The target is an HPr family phosphocarrier protein from Lachnospiraceae, and the sequence used may represent one domain of it. Its site for this antibody Fv consists mostly of loops, with a few adjoining helical residues.

Target sequence: MRKEVKVSLGCKSQIVQFINMNSKSSCEIDVQDGHSYIDGKSIVGLLSLNLFKPLDVTVIGDDKKITDLIDSYGSHQLLIG

Starting Fv: VH: QVQLQESGPGLVKPSETLSLTCTVSGFSADEHFLHWVRQAPGKGLEWLGVILGDILTVYNTPFTSRLTISVDTSKNQFSLKLSSVTAADTAVYYCARGNENGMPHWGQGTLVTVSS VL: EIVLTQSPDFQSVTPKEKVTITCRASQSINSYLHWYQQKPDQSPKLLIKHASTLVSGIPSRFSGSGSGTDFTLTINSLEAEDAATYYCQQTKSSLLTFGQGTKLEIK

Backbone model:
């Protein structure tokens, strides 16, 4: 199962929260800035992307775990409609 | 309320280091993307670089060898050092806060003149 | 490096008229373009983000449009206080760039 969302990381705490939520999930998370792909659990990878535009995030895993993770993104105000 | 204010000497001699400080309030300097932008007299805006706390610094390509941006969280400030200045570095220097939604918060700017 | 080229460099305009300023990118920047207003001796002021989204507190006579390489800032009924220099800025690349500016004066 997979779902695609757009994420905005506008400050340090949002970047840290995103990595922390991803690291606690059993889901696979792929992040791209439209050009480069990185592992959404890698802080070094994430900081190599262009953070001045929305990031495309693909969450891969069980339906319930995908829903739980995306709900966490929403409650931390990371989602772009 | 979010505020930024530049400070530093208005006159710097050629070959010396231009050093500026931006004091911020209404937010922690460690938490947000903070930029330096300059504008030569009668010219357009030139982006110099950005810092995010202790985790990210990006410099515009022409400045990678001369420019240092740093943050001092205890003073809620971030700073610019530009080494080996020439008359071409004469400009108004702005600090700004902004992310993927643009730069909604700017300091008032400070003129730095490079002259012997 | 993504170069932004604005047109015109300068325009003398009459109050109440519609004014159009263009910004052309050297490569596609999708909609990651922002517009700023700068009055003499003042800091830039963000007007429009993401090509077309009006920033809170900015008058509705300002609007933006475009995507890809061609972008437009429109002032539908110019007011005297709109005399300023206008800049576009892209965030498609992590090396941020501004256009060269468009200066508007009131006739």
């Amino acid at each position: 199962m997979r779902k695609e969302v757009k994420v905005s990381l506008g400050c340090k705490s949002q970047i840290v929260q995103f990595i922390n939520m991803n690291s606690k999930s059993s889901c696979e998370i792929d992040v791209q800035d439209g050009h480069s792909y990185i592992d959404g659990k890698s802080i070094v990878g994430l900081l190599s992307l262009n953070l001045f535009k929305p990031l495309d995030v693909t969450v891969i895993g069980d339906d319930k775990k995908i829903t739980d993770l995306i709900d966490s993104y929403g409650s931390h105000q990371l989602l772009i409609g | 309320q979010v505020q930024l204010q530049e400070s530093g000497p208005g006159l710097v001699k050629p070959s010396e280091t231009l050093s500026l400080t931006c004091t911020v309030s209404g937010f922690s300097a460690d938490e947000h993307f903070l930029h330096w932008v300059r504008q030569a007299p009668g010219k357009g805006l030139e982006w110099l670089g950005v810092i995010l706390g202790d985790i990210l610094t990006v410099y515009n390509t022409p400045f990678t060898s001369r420019l240092t941006i740093s943050v001092d969280t205890s003073k809620n400030q971030f700073s610019l050092k530009l080494s080996s200045v020439t008359a071409a570095d004469t400009a108004v220097y702005y600090c700004a806060r902004g992310n993927e939604n643009g730069m909604p918060h700017w300091g008032q700017g400070t003129l730095v003149t490079v002259s012997s | 490096e993504i170069v932004l080229t604005q047109s015109p460099d300068f325009q003398s305009v009459t109050p109440k008229e519609k004014v159009t300023i263009t910004c052309r990118a050297s490569q596609s920047i999708n909609s990651y373009l922002h517009w700023y207003q700068q009055k003499p001796d003042q800091s830039p002021k963000l007007l429009i983000k993401h090509a077309s989204t009006l920033v809170s507190g900015i008058p509705s006579r300002f609007s933006g449009s475009g995507s890809g390489t061609d972008f437009t800032l429109t002032i539908n009924s110019l007011e005297a206080e709109d005399a300023a220099t206008y800049y576009c800025q892209q965030t498609k690349s992590s090396l941020l760039t501004f256009g060269q500016g468009t200066k508007l004066e009131i006739k």

All structures and outcomes here come from prediction rather than measurement, and real binding may differ. Numbering is sequential along each chain, not by an antibody scheme. Binder residues are marked heavy or light, and unmarked residues belong to the target.

In the starting model, F52 was surrounded by heavy F33, heavy H35, heavy V50, heavy E100, light T91 and light L96, while the first two heavy-chain CDRs met K12.

## Design 1: light T91Y

Light T91Y increased predicted affinity over the start and became the running best. In CDR-L3, threonine had packed against F52 and hydrogen-bonded to its backbone. Tyrosine gave up that bond, kept the packing and a backbone hydrogen bond to N50, and reached K53, which light K92 stopped touching. A larger side chain may fill this space better, though the contacts do not settle the cause.

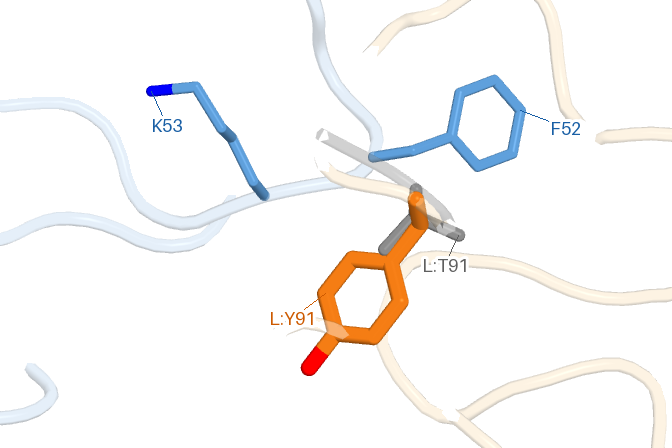
Light T91Y beside target F52 and K53, with the old side chain gray, the new one orange and target residues blue. These views use one predicted model apiece and draw its polar contacts as dashes; a bond that most other predictions lack is treated as absent in the text.

## Design 2: heavy E100R

Heavy E100R was computed to be favorable and was carried forward. This CDR-H3 position kept its hydrogen bond to S8 and its packing against F52 and P54, while exchanging contact with K53 for I80. Arginine's longer reach may account for the gain.

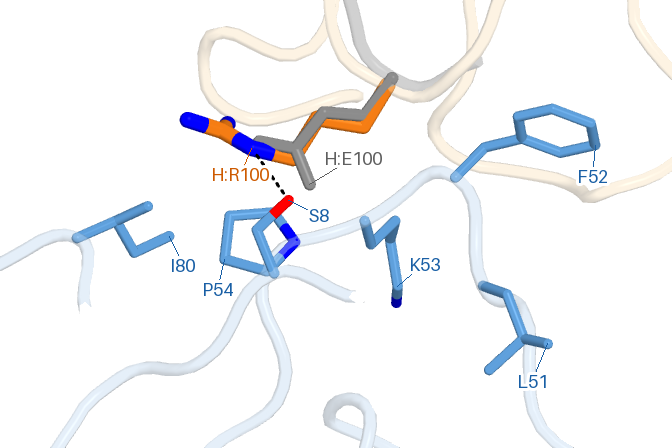
Heavy E100R among target S8, F52, K53, P54 and I80.

## Design 3: light L96K

With light L96K, predicted affinity decreased, so leucine stayed. Both side chains lay against F52 from CDR-L3, and no contact was lost. The likely cost was placing a charged amine in the nonpolar surroundings of that ring.

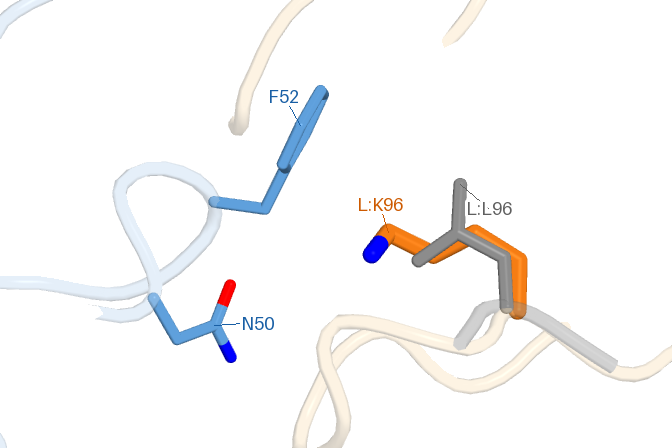
Light L96K near target N50 and F52.

## Design 4: heavy L52E

Heavy L52E was computed to be strongly unfavorable and was dropped. Like leucine, glutamate at this CDR-H2 position packed against K12, and it added a hydrogen bond to that residue's backbone, while heavy I55 lost its K12 contact. An acid near lysine looks attractive, but much of lysine is hydrocarbon, and stripping water from a carboxylate here may have cost more than the bond returned.

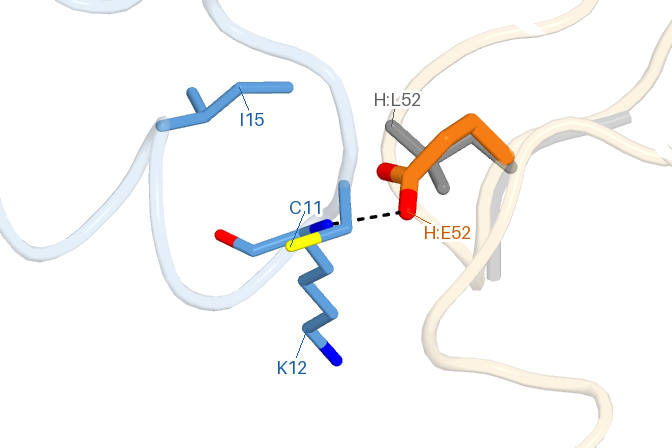
Heavy L52E with target C11, K12 and I15.

## Design 5: heavy E31D

Predicted affinity was about the same with heavy E31D, and the running best kept glutamate. The shorter CDR-H1 acid preserved the C11 packing and the hydrogen bonds to K12 and S13. It lost packing against S13 but added a bond to the K12 backbone, suggesting that either acid can serve this polar patch.

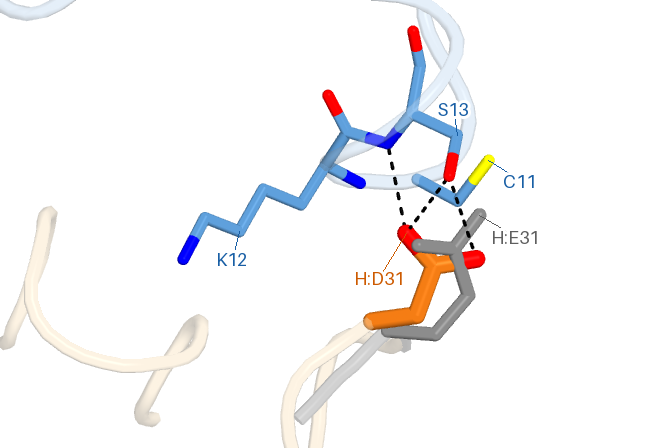
Heavy E31D alongside target C11, K12 and S13.

## Design 6: heavy L52Y + heavy I55D + light Y91H + light K92Y

Combining heavy L52Y + heavy I55D + light Y91H + light K92Y decreased predicted affinity sharply, and none was kept. Previously, the two heavy positions had packed against K12, one also reaching L47, and both light positions had bonded to N50. The variant could not be placed reliably on the target, so its contacts offer no explanation and no single substitution can be blamed.

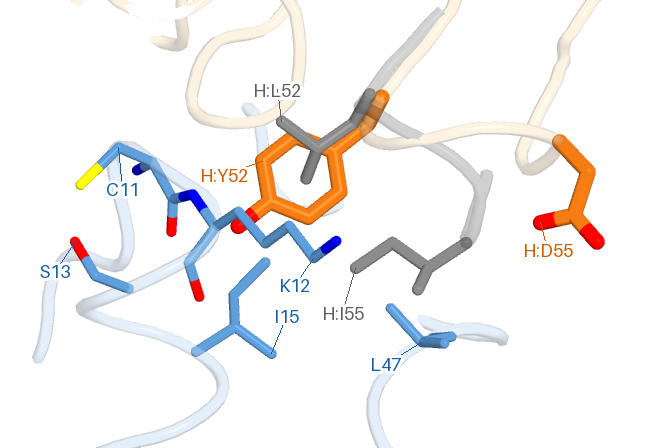
Heavy L52Y + heavy I55D, laid onto the earlier design's pose, near target K12, I15 and L47.

## Design 7: heavy D54L

Heavy D54L was computed to be roughly neutral and was not adopted. The CDR-H2 aspartate had formed a salt bridge with K12, whereas leucine made no lasting contact, and heavy I55 also lost touch with K12. That bridge apparently contributed little, perhaps because heavy D30 still paired with the same lysine.

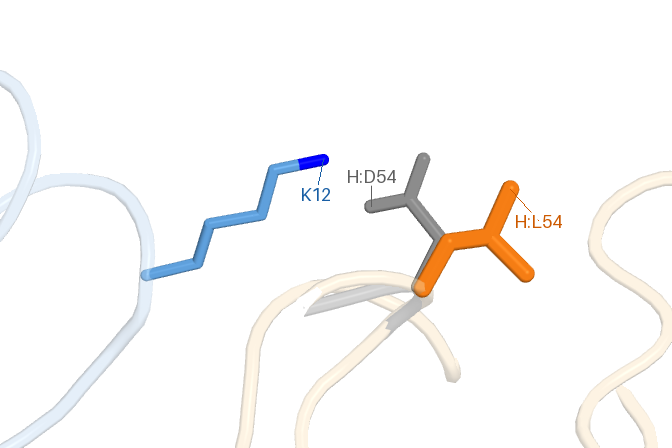
Heavy D54L next to target K12.

## Design 8: heavy I55L + heavy V58I + heavy R100E + light K92E

Predicted affinity increased with heavy I55L + heavy V58I + heavy R100E + light K92E, making this the running best. Heavy L55 covered K12 and L47 as isoleucine had, and heavy position 58 made no stable contact before or after. Heavy position 100 returned to its starting glutamate, trading I80 for K53. Light E92 kept the backbone bond to N50 and gained both a backbone hydrogen bond and a salt bridge with K53.

Replacing two positive side chains near K53 with acids may have improved the charge balance. The four substitutions came together, however, so none can take the credit alone.

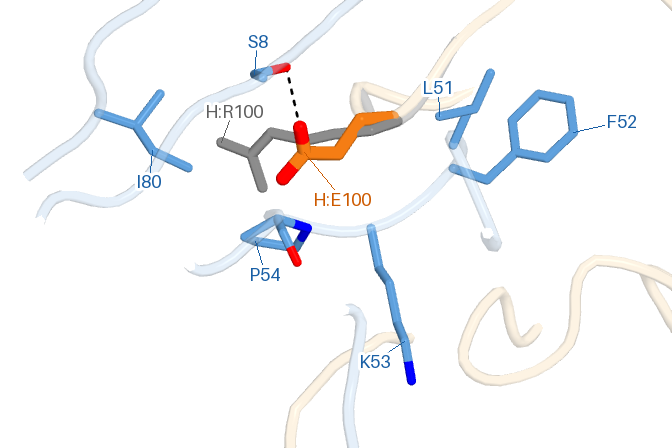
Heavy R100E with target S8, F52, K53, P54 and I80.

## Design 9: heavy E31D + heavy M103L + light S31K + light Y91Q

Heavy E31D + heavy M103L + light S31K + light Y91Q left predicted affinity essentially unchanged, and the running best stood. Heavy D31 kept its hydrogen bonds but lost S13 packing, and light Q91 exchanged K53 packing for a bond to the F52 backbone. The other two positions had no consistent target contact in either form. Elsewhere, heavy E100 gained packing against S8 and heavy N99 lost its bond to G10. These shifts may have been small or offset one another.

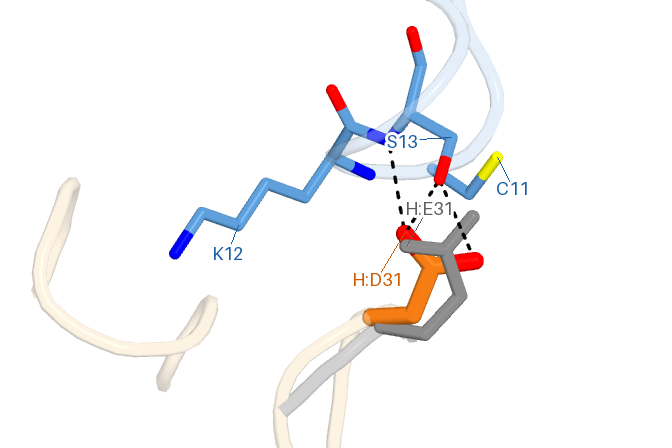
Heavy E31D beside target C11, K12 and S13.

## Design 10: heavy F33I + heavy L52Y + heavy G98R + heavy N99V

The set heavy F33I + heavy L52Y + heavy G98R + heavy N99V was computed to be highly unfavorable and was discarded. Heavy I33 kept G10 but lost L51 and F52, heavy Y52 moved from K12 to L51, and heavy V99 let go of G10. Heavy R98, replacing a glycine that only grazed F52, packed against that residue and bonded to the backbones of L9, L51 and F52.

Heavy L55 gained I15 and heavy L56 gained L47, but heavy D30 lost its salt bridge and heavy E31 its packing against C11 and S13. The new contacts apparently could not offset this broad rearrangement, though the individual effects cannot be separated.

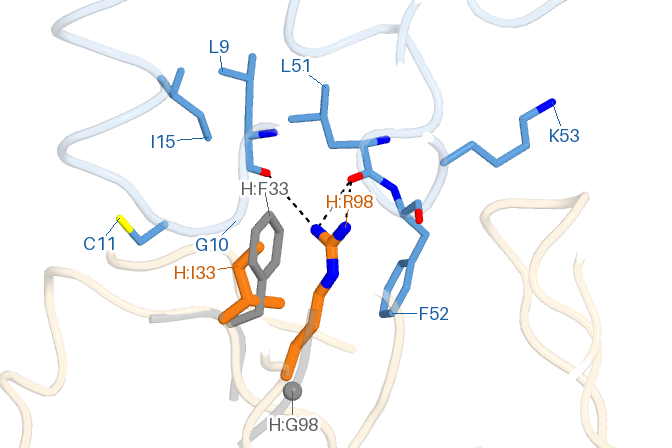
Heavy F33I + heavy G98R among target L9, G10, L51 and F52.

## Design 11: heavy L55Y

Heavy L55Y made no appreciable difference to predicted affinity, so leucine remained. Tyrosine retained K12 and L47 and extended to I15 and V16. The position appears to have room for a ring, but the extra coverage brought no computed benefit.

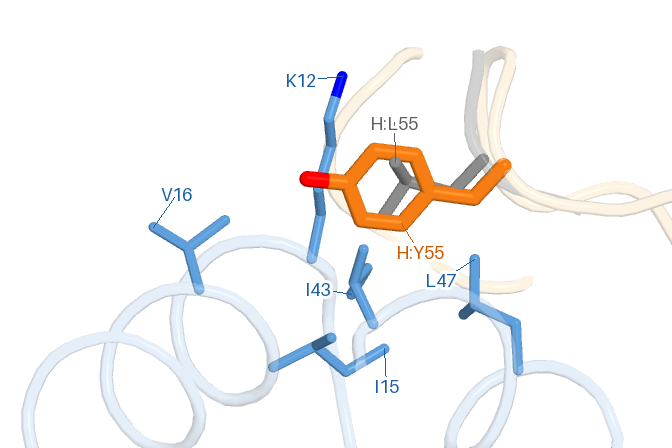
Heavy L55Y with target K12, I15, V16 and L47.

## Design 12: heavy H32Y

The computed effect of heavy H32Y was about neutral, and it was not carried forward. In CDR-H1, histidine had only brushed C11, whereas tyrosine packed against it. This contact may be too peripheral to matter.

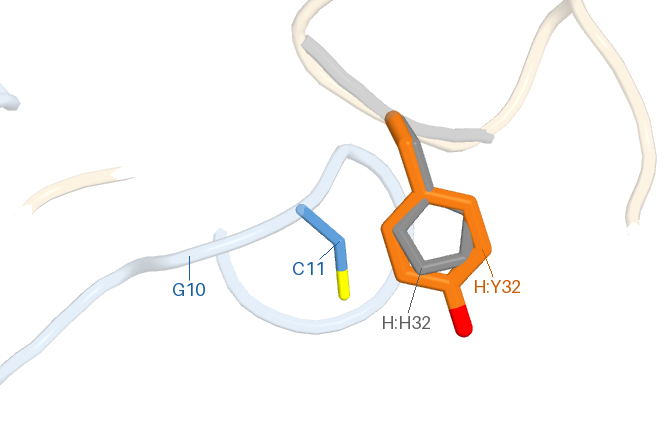
Heavy H32Y near target G10 and C11.

## Design 13: heavy L52F

Predicted affinity decreased greatly with heavy L52F, and leucine was retained. Phenylalanine kept K12 and added C11 and I15, while heavy E31 gained packing against K12, so the contacts do not explain the loss. Together with the glutamate result, this suggests a space that needs leucine's shape as well as its nonpolar character. Both designs with tyrosine here fit that reading, although they carried other substitutions.

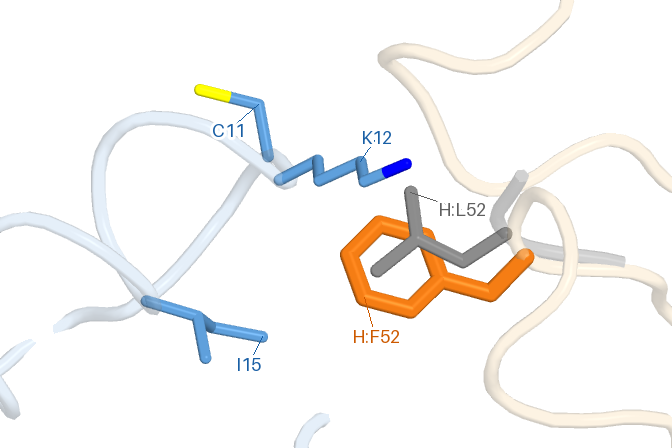
Heavy L52F beside target C11, K12 and I15.

## Design 14: heavy E31R

Heavy E31R was computed to be unfavorable and was set aside. Arginine kept only the backbone-to-backbone bond with K12, losing the contacts with C11 and S13, and the heavy D30 salt bridge also disappeared. Since aspartate was tolerated, the position probably prefers an acid that can accept hydrogen bonds from S13 without repelling K12.

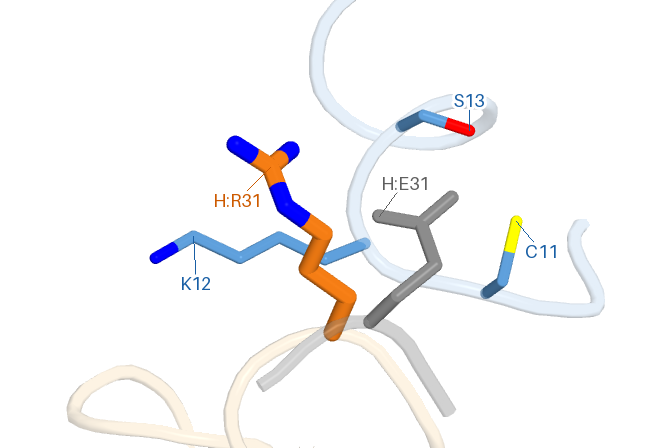
Heavy E31R with target C11, K12 and S13.

## Design 15: light E92Q

With light E92Q, predicted affinity held about level, and glutamate stayed. Glutamine kept the backbone bond to N50 but lost both interactions with K53. The salt bridge therefore seems dispensable. If this position helped in design 8, removing lysine may have mattered more than adding an acid.

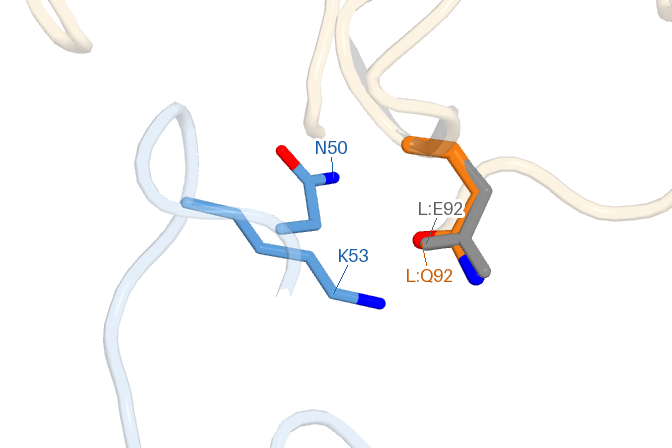
Light E92Q near target N50 and K53.

## Design 16: light Y91Q

Light Y91Q was computed to be near neutral and was not adopted. Glutamine kept the N50 bond and F52 packing, lost K53 and bonded to the F52 backbone, while heavy E100 gained packing against S8. Glutamine thus matched tyrosine with the same contacts as the starting threonine, so K53 packing is a doubtful explanation for design 1. Size may matter, although neighboring residues had also changed since then.

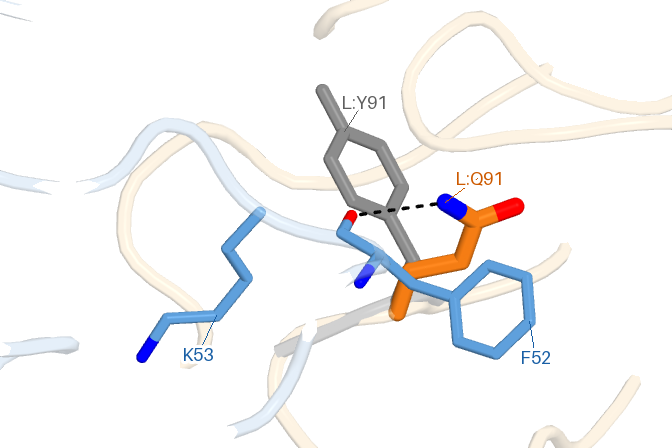
Light Y91Q beside target F52 and K53.

## The overall best and what the predictions favor

Design 8 was the overall best, with a confidently modelled interface and predicted affinity far above the start. Its net substitutions were heavy I55L + heavy V58I + light T91Y + light K92E.

Final Fv: VH: QVQLQESGPGLVKPSETLSLTCTVSGFSADEHFLHWVRQAPGKGLEWLGVILGDLLTIYNTPFTSRLTISVDTSKNQFSLKLSSVTAADTAVYYCARGNENGMPHWGQGTLVTVSS VL: EIVLTQSPDFQSVTPKEKVTITCRASQSINSYLHWYQQKPDQSPKLLIKHASTLVSGIPSRFSGSGSGTDFTLTINSLEAEDAATYYCQQYESSLLTFGQGTKLEIK

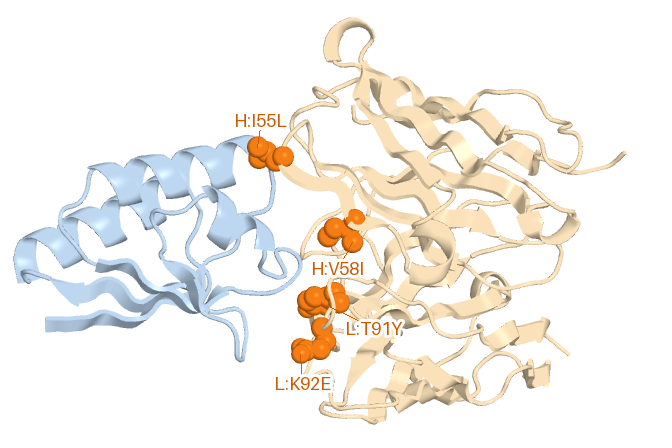
The whole final complex, with the target pale blue, the binder pale orange and side chains that differ from the start as orange spheres.

The predictions favor a largely nonpolar enclosure for F52, including heavy F33, heavy H35, heavy V50 and light L96, though of these only the last was varied alone. Near N50 and K53, they favor tyrosine or glutamine at light 91 and accept glutamate or glutamine at light 92. Heavy 100 can bond to S8 through glutamate or arginine. Arginine did better in the direct comparison but was never tried with light E92.

Around K12 and S13, the predictions favor leucine at heavy 52 and either acid at heavy 31, while heavy 32, heavy 54 and heavy 55 allow some variation. They argue against an acid or aromatic ring at heavy 52 and against positive charge at heavy 31 or light 96, even where the modelled contacts are preserved or extended.